Reshaping a nanobody against a Triparma ubiquitin-like domain

This site on a ubiquitin-like domain-containing protein from Triparma posed a mixed chemical problem. A strand offered backbone hydrogen bonds and aromatic rings, while a helix presented amides and an acid, polar groups that are costly to bury without partners. All structures and binding changes here were computed, and none was confirmed by measurement.

Target: MSAAVQPMSIRVKHSTKESSQTFFIPCLRSSSFLSIKQQISEALGQNAITSSPNQSPSNIQLLLKIETGTKELPDLGTISDHMIENDSVMYAAFRKEGGSWEEIGGD

Starting nanobody: QVQLVESGGGLVQAGGSLRLSCAASGIEVNLVYMAWYRQDPGKQRALVARINLRGILQYDDSVKGRFTISRDNAKNTVHLQMNSLKPEDTAVYYCNAIDPEEGKEYWGQGTQVTVSS

Co-folded model of the target and the binder:
């Protein structure tokens, strides 16, 4: 059994001044970051049923903290390509009005 | 008709644990979005934990791995396991369900959790 098919979970943190939340996302080492963004988008979409606008995956940026700052995780990259381990933390930034990204690390 | 009935609240000492249960009728917990909210005196309800249909879990960071939401489909029940309780966790906790097919939201009556120092 290869490591690429073993189930795992990651934590994706999203923090603003008003709230700080963590998504625990079941995935595989072969999962693409686009698929992770799609799962976050679906989780946020349940809020749009009641009050909140849906977040498209294109409006979500995934980031990994590294010693020199943050590293954007490209949509076609995978968990295994970036050697991300089980229960690792990554960050989500949403696209703001005007097209720029939120600043992360505010928690 | 949909009903959500919470149980398992009460008085507990700091550091202790409680397990909240939300028994659902009129819906199936595996077909809807289920959540726990809390309400502090004088404040709006705030999300504590949610479980969606794909198994994605969402937690407010204030519960920092201390709380776990889970679904028991056989009993049509959702639980909130609350460990390492702090006085700050004192609130009324509400079960919430959102039926995405019908676009309807349901609330329980709430259960009091009181954590003494």
């Amino acid at each position: 059994m290869s490591a690429a098919v073993q189930p795992m979970s990651i934590r994706v943190k999203h923090s603003t001044k008003e709230s700080s939340q963590t998504f625990f996302i079941p995935c595989l080492r072969s999962s693409s970051f686009l698929s992770i963004k799609q799962q976050i988008s679906e989780a946020l979409g349940q809020n749009a049923i009641t009050s909140s606008p849906n977040q498209s995956p294109s409006n979500i940026q995934l980031l990994l903290k590294i010693e020199t700052g943050t590293k954007e995780l490209p949509d076609l990259g995978t968990i295994s390509d970036h050697m991300i381990e089980n229960d690792s933390v990554m960050y989500a930034a949403f696209r703001k009005e005007g097209g720029s990204w939120e600043e992360i690390g505010g928690d | 008709q949909v009903q959500l009935v919470e149980s398992g609240g009460g008085l507990v000492q700091a550091g202790g644990s409680l397990r909240l249960s939300c028994a659902a009728s009129g819906i199936e917990v595996n077909l809807v979005y289920m959540a726990w909210y809390r309400q502090d005196p004088g404040k709006q309800r705030a999300l504590v934990a949610r479980i969606n249909l794909r198994g994605i879990l969402q937690y407010d960071d204030s519960v920092k791995g201390r709380f776990t939401i889970s679904r028991d489909n056989a009993k049509n029940t959702v639980h909130l396991q609350m460990n390492s309780l702090k006085p700050e966790d004192t609130a009324v906790y509400y079960c919430n369900a959102i039926d995405p097919e019908e676009g309807k939201e349901y609330w329980g009556q709430g259960t009091q959790v009181t954590v003494s120092s």

Both chains were numbered sequentially, without an antibody scheme. The nanobody's Leu57, Tyr59 and Asp61 paired backbone to backbone with target Phe24, Thr22 and Ser20, while its Tyr33, Arg50, Arg54 and Ile56 met the helix. Each variant was compared with its parent, the best design up to that point.

The R54G variant looked like a step backward in the prediction. Arg54, in CDR2, had formed a salt bridge with target Glu42. Glycine could not be placed reliably, as the whole complex became uncertain, perhaps because the charge pair was gone and the loop was more flexible.

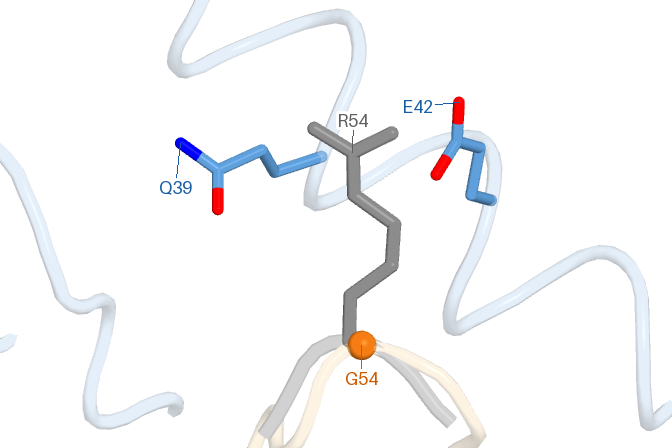
R54G overlaid on the parent's pose near target Gln39 and Glu42, with the old side chain gray, the new one orange and target residues blue. These views use one predicted model apiece and draw its polar contacts as dashes; the text counts only contacts that most of the models share.

What Y33M+R50T did to predicted binding was weaken it. Tyr33 in CDR1 and Arg50 in CDR2 had both rested against target Gln46, and Arg50 had hydrogen-bonded to target Asn47. No dependable complex emerged, though threonine was probably too short to do arginine's job.

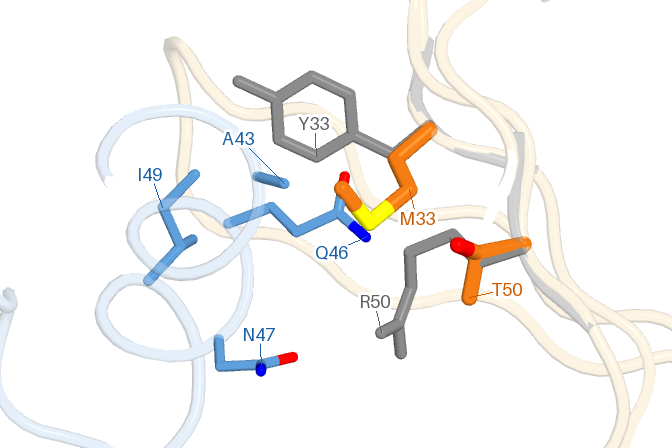
Y33M+R50T overlaid on the parent's pose near target Gln46 and Asn47.

When R50G+L57F was modeled, the complex was destabilized. Glycine removed the side chain that had reached target Gln46 and Asn47, while phenylalanine added bulk where Leu57 had lain against target Phe24. The binding mode was unresolved, and either change could have been responsible.

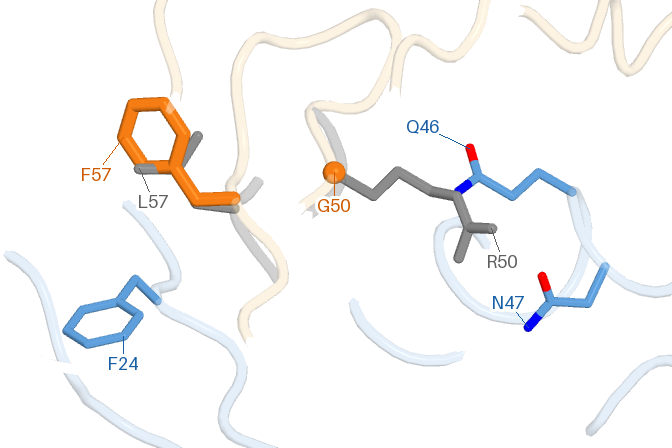
R50G+L57F overlaid on the parent's pose near target Phe24, Gln46 and Asn47.

The CDR2 variant R50K+R54Q+G55T looked like a predicted loss, with no settled orientation. Lysine kept the charge of Arg50 but not its broad hydrogen-bonding head, and glutamine could not form a salt bridge with target Glu42. Threonine may also have constrained the loop where Gly55 had grazed target Phe24 and Pro26.

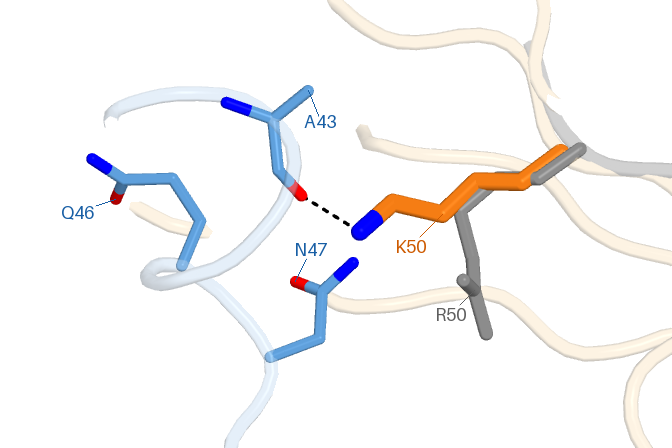
R50K near target Ala43, Gln46 and Asn47.

L57M+Q58T+P100M weakened computed binding and left the docking uncertain. Leu57 had contacted target Phe24, and Gln58 had hydrogen-bonded to target Gln21 while lying against Phe23. Pro100, in CDR3, had made no lasting contact. Disturbing the strand contacts was a plausible cause, although a change in CDR3 shape could not be excluded.

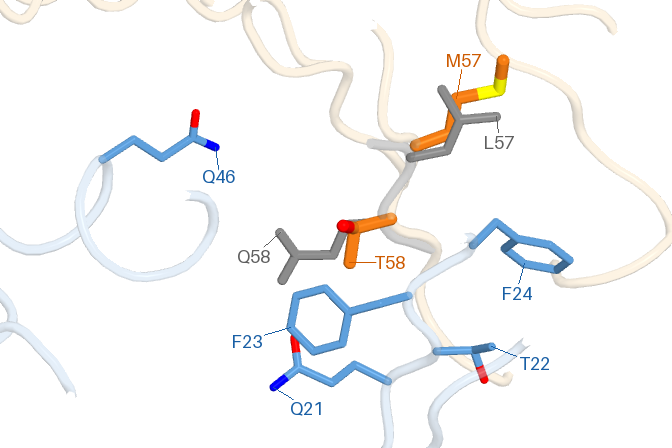
Q58T and L57M overlaid on the parent's pose near target Gln21, Phe23 and Phe24.

Modeling Y33R+K104R stabilized the complex, and this variant became the parent. Arg33 gave up tyrosine's packing on target Gln46 and only brushed the helix from Glu42 to Gly45. Position 104, in CDR3, stayed clear of the target. The nanobody's Ile56 gained contact with target Ala43, while Arg50 lost its bond to target Asn47. Added positive charge near the target's Glu42 may have helped, but the contacts offered no clear explanation.

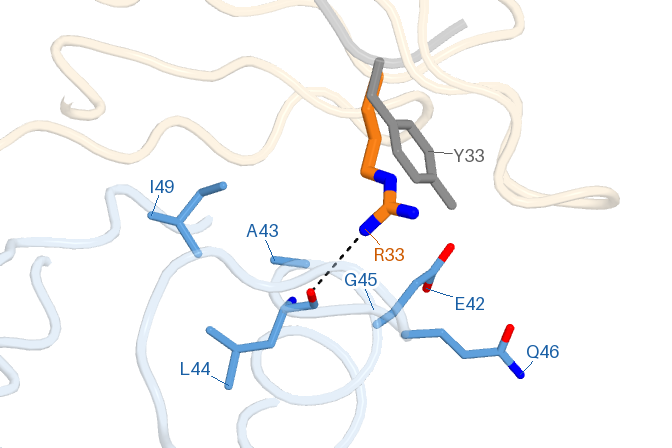
Y33R beside the target stretch from Glu42 to Gln46.

Q58E looked like a long step backward in the model, which no longer settled on an arrangement. Gln58 had bonded to target Gln21 and touched Phe23. Glutamate has nearly the same shape but carries a charge and cannot donate a hydrogen bond, which this parent apparently could not accommodate.

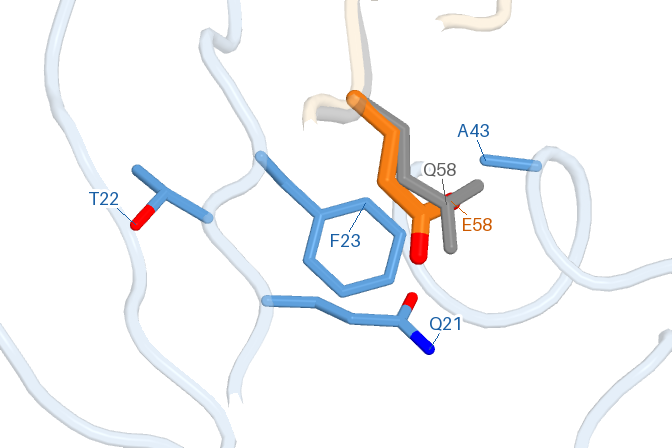
Q58E overlaid on the parent's pose near target Gln21 and Phe23.

The effect of L57Y+Y59K on predicted binding was to weaken it greatly. Both original residues had paired with the target strand and covered its Phe24. No trustworthy structure resulted, but a larger ring and a charged lysine were plausibly poor replacements around that nonpolar side chain.

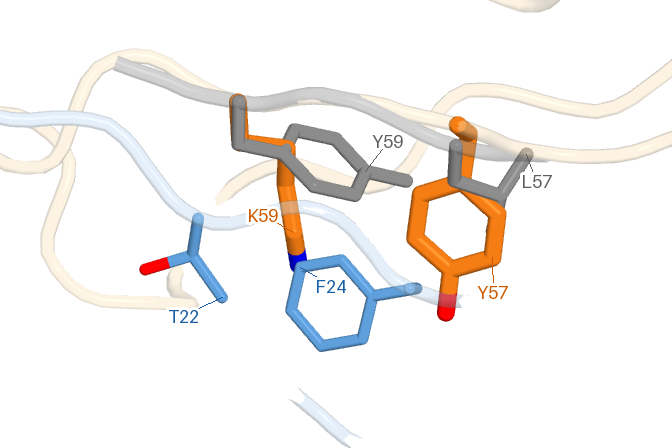
L57Y+Y59K near target Thr22 and Phe24.

When G103N was modeled, the complex was essentially unaffected, and the parent was retained. Gly103, in CDR3, had skimmed target Asn47, and asparagine skimmed both Asn47 and Ile49. The added amide seemed too peripheral to matter.

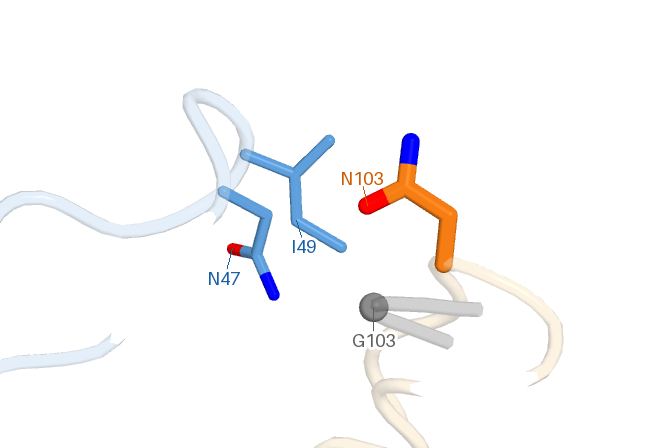
G103N near target Asn47 and Ile49.

L57D looked like a major predicted setback, without a credible docked structure. Aspartate could in principle keep the backbone bond to target Phe24, but it put a carboxylate where leucine had met the ring. This single substitution suggested that side-chain chemistry mattered even at a position held through its backbone.

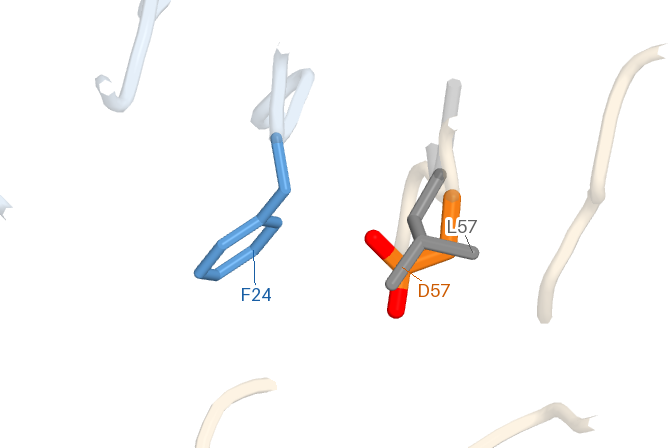
L57D overlaid on the parent's pose beside target Phe24.

What I56T did to computed binding was strengthen it, and it was carried forward. Ile56, in CDR2, had nestled against target Gln39 and Ala43. Threonine kept the branched shape and traded that packing for a hydrogen bond to Gln39, which probably outweighed both this loss and reduced packing between Arg54 and target Glu42.

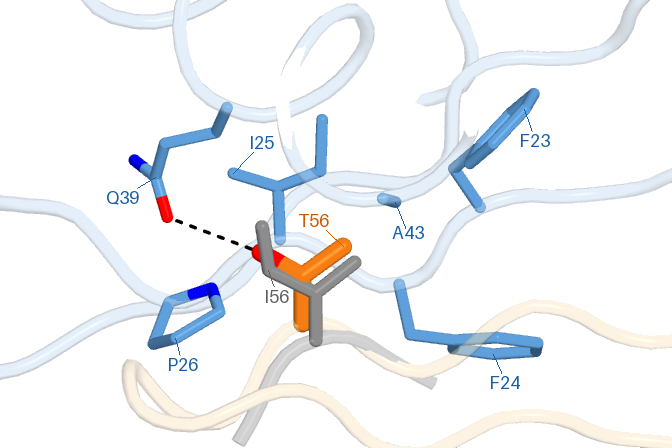
I56T near target Ile25, Gln39 and Ala43.

With N52Y+L53I+Q58E, the modeled complex was severely destabilized. Asn52, in CDR2, had hardly reached the helix, whereas Tyr52 contacted target Phe23, Ala43, Gln46 and Asn47 and hydrogen-bonded to the last. Position 53 newly met target Gln46 through packing and a backbone hydrogen bond. Glu58 stayed against target Phe23 but lost the Gln21 bond. Elsewhere, Arg50 and Asp61 lost bonds to the backbone of target Ala43 and Gln21, respectively, and Lys64 left target Thr22. This mixture did not readily explain so large a decline.

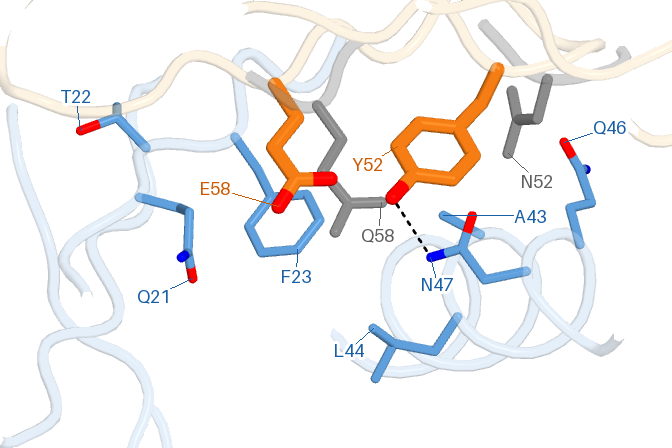
N52Y and Q58E near target Gln21, Phe23, Ala43, Gln46 and Asn47.

N52R+T56I+Y59A looked far poorer than the parent in the prediction, and its placement was unclear. It put a long cation at position 52, removed the hydroxyl that had bonded to target Gln39, and deleted the ring covering target Phe24. Isoleucine had been tolerated at 56 before, so suspicion fell more on the other two.

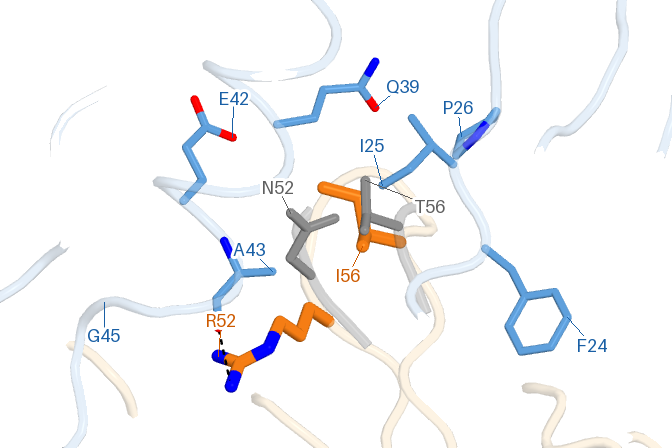
T56I and N52R near target Ile25, Gln39, Glu42 and Ala43.

N52Y+T56I+Q58E strengthened predicted binding and became the parent. Tyr52 again spanned target Phe23, Ala43, Gln46 and Asn47, bonding to Asn47. Ile56 exchanged the hydrogen bond for packing against target Ile25, Gln39 and Ala43, and Glu58 kept only the contact with target Phe23. Arg33 now engaged target Gln46 and bonded to Asn47, which Arg50 also touched, although Arg50 and Asp61 lost the same backbone bonds as before.

This variant differed from N52Y+L53I+Q58E only in having Leu53 and Ile56, so one or both apparently determined whether the tyrosine and glutamate were accommodated. It also showed that Q58E, harmful alone, could belong to a favorable combination.

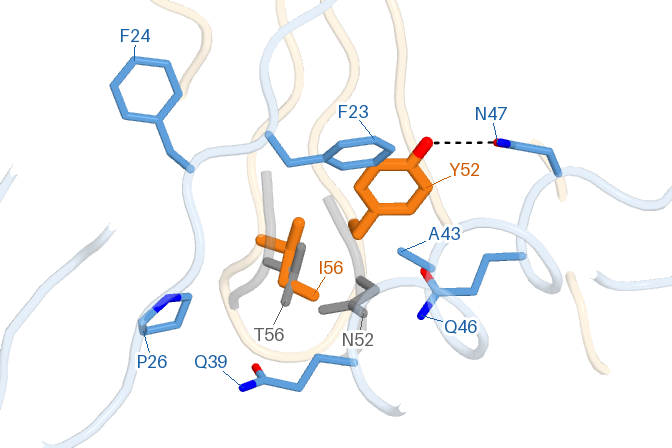
T56I and N52Y near target Phe23, Gln39, Ala43, Gln46 and Asn47.

When R33K+L53M+L57I was modeled, the complex was strongly destabilized and poorly defined. Arg33 had bonded to target Asn47, both it and Leu53 had leaned on target Gln46, and Leu57 had paired with target Phe24. Each substitution was conservative, so their joint cost hinted that precise shape mattered.

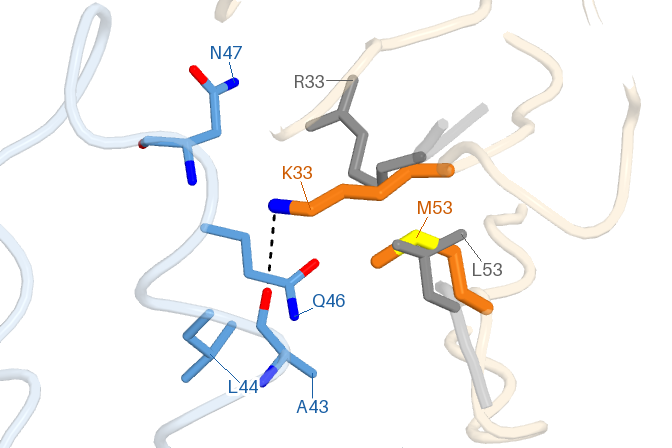
R33K and L53M near target Gln46 and Asn47.

Finally, L53I+P100V looked like a large step backward computationally, yielding no reliable complex. Isoleucine moved the branch point next to a backbone that had bonded to target Gln46, while valine removed proline's restraint from a position without steady target contact. Both variants containing L53I fared much worse, but it was never tested alone.

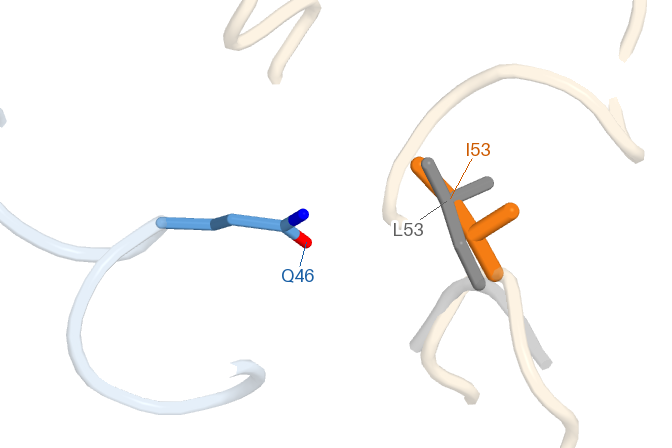
L53I beside target Gln46.

The best design therefore carried Y33R+N52Y+Q58E+K104R, with position 56 back at isoleucine. It was predicted to bind far better than the start, through a confidently modeled interface.

Final nanobody: QVQLVESGGGLVQAGGSLRLSCAASGIEVNLVRMAWYRQDPGKQRALVARIYLRGILEYDDSVKGRFTISRDNAKNTVHLQMNSLKPEDTAVYYCNAIDPEEGREYWGQGTQVTVSS

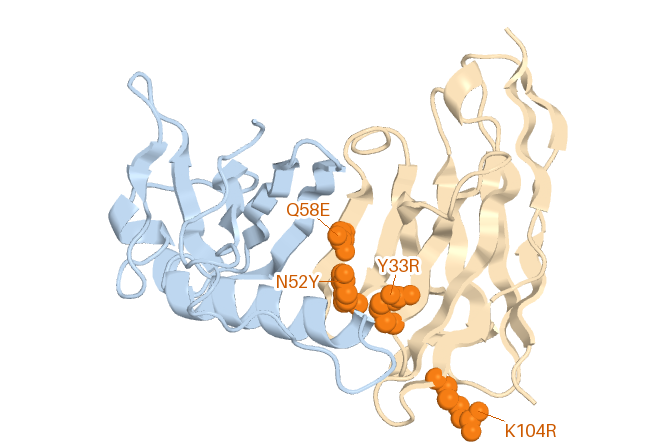
The final complex, with the target pale blue, the nanobody pale orange and side chains differing from the start as orange spheres.

Overall, the predictions favored a binder that gripped both strand and helix. Along the strand, they favored backbone pairing through positions 57, 59 and 61, with leucine at 57, tyrosine at 59 covering target Phe24, and aspartate at 61 bonding to target Ser20 and Thr22 and forming a salt bridge with Lys13. On the helix, they favored Arg54 opposite target Glu42, and Arg33, Arg50, Tyr52 and Leu53 around target Gln46 and Asn47, although those four were never tested individually.

Position 56 suited a small branched side chain: threonine beside Asn52 and Gln58, or isoleucine in the combination with Tyr52 and Glu58. The predictions disfavored an acid at 57, glycine at 54 and glutamate introduced alone at 58, as well as every combination that replaced Arg50, Leu53, Leu57 or Tyr59.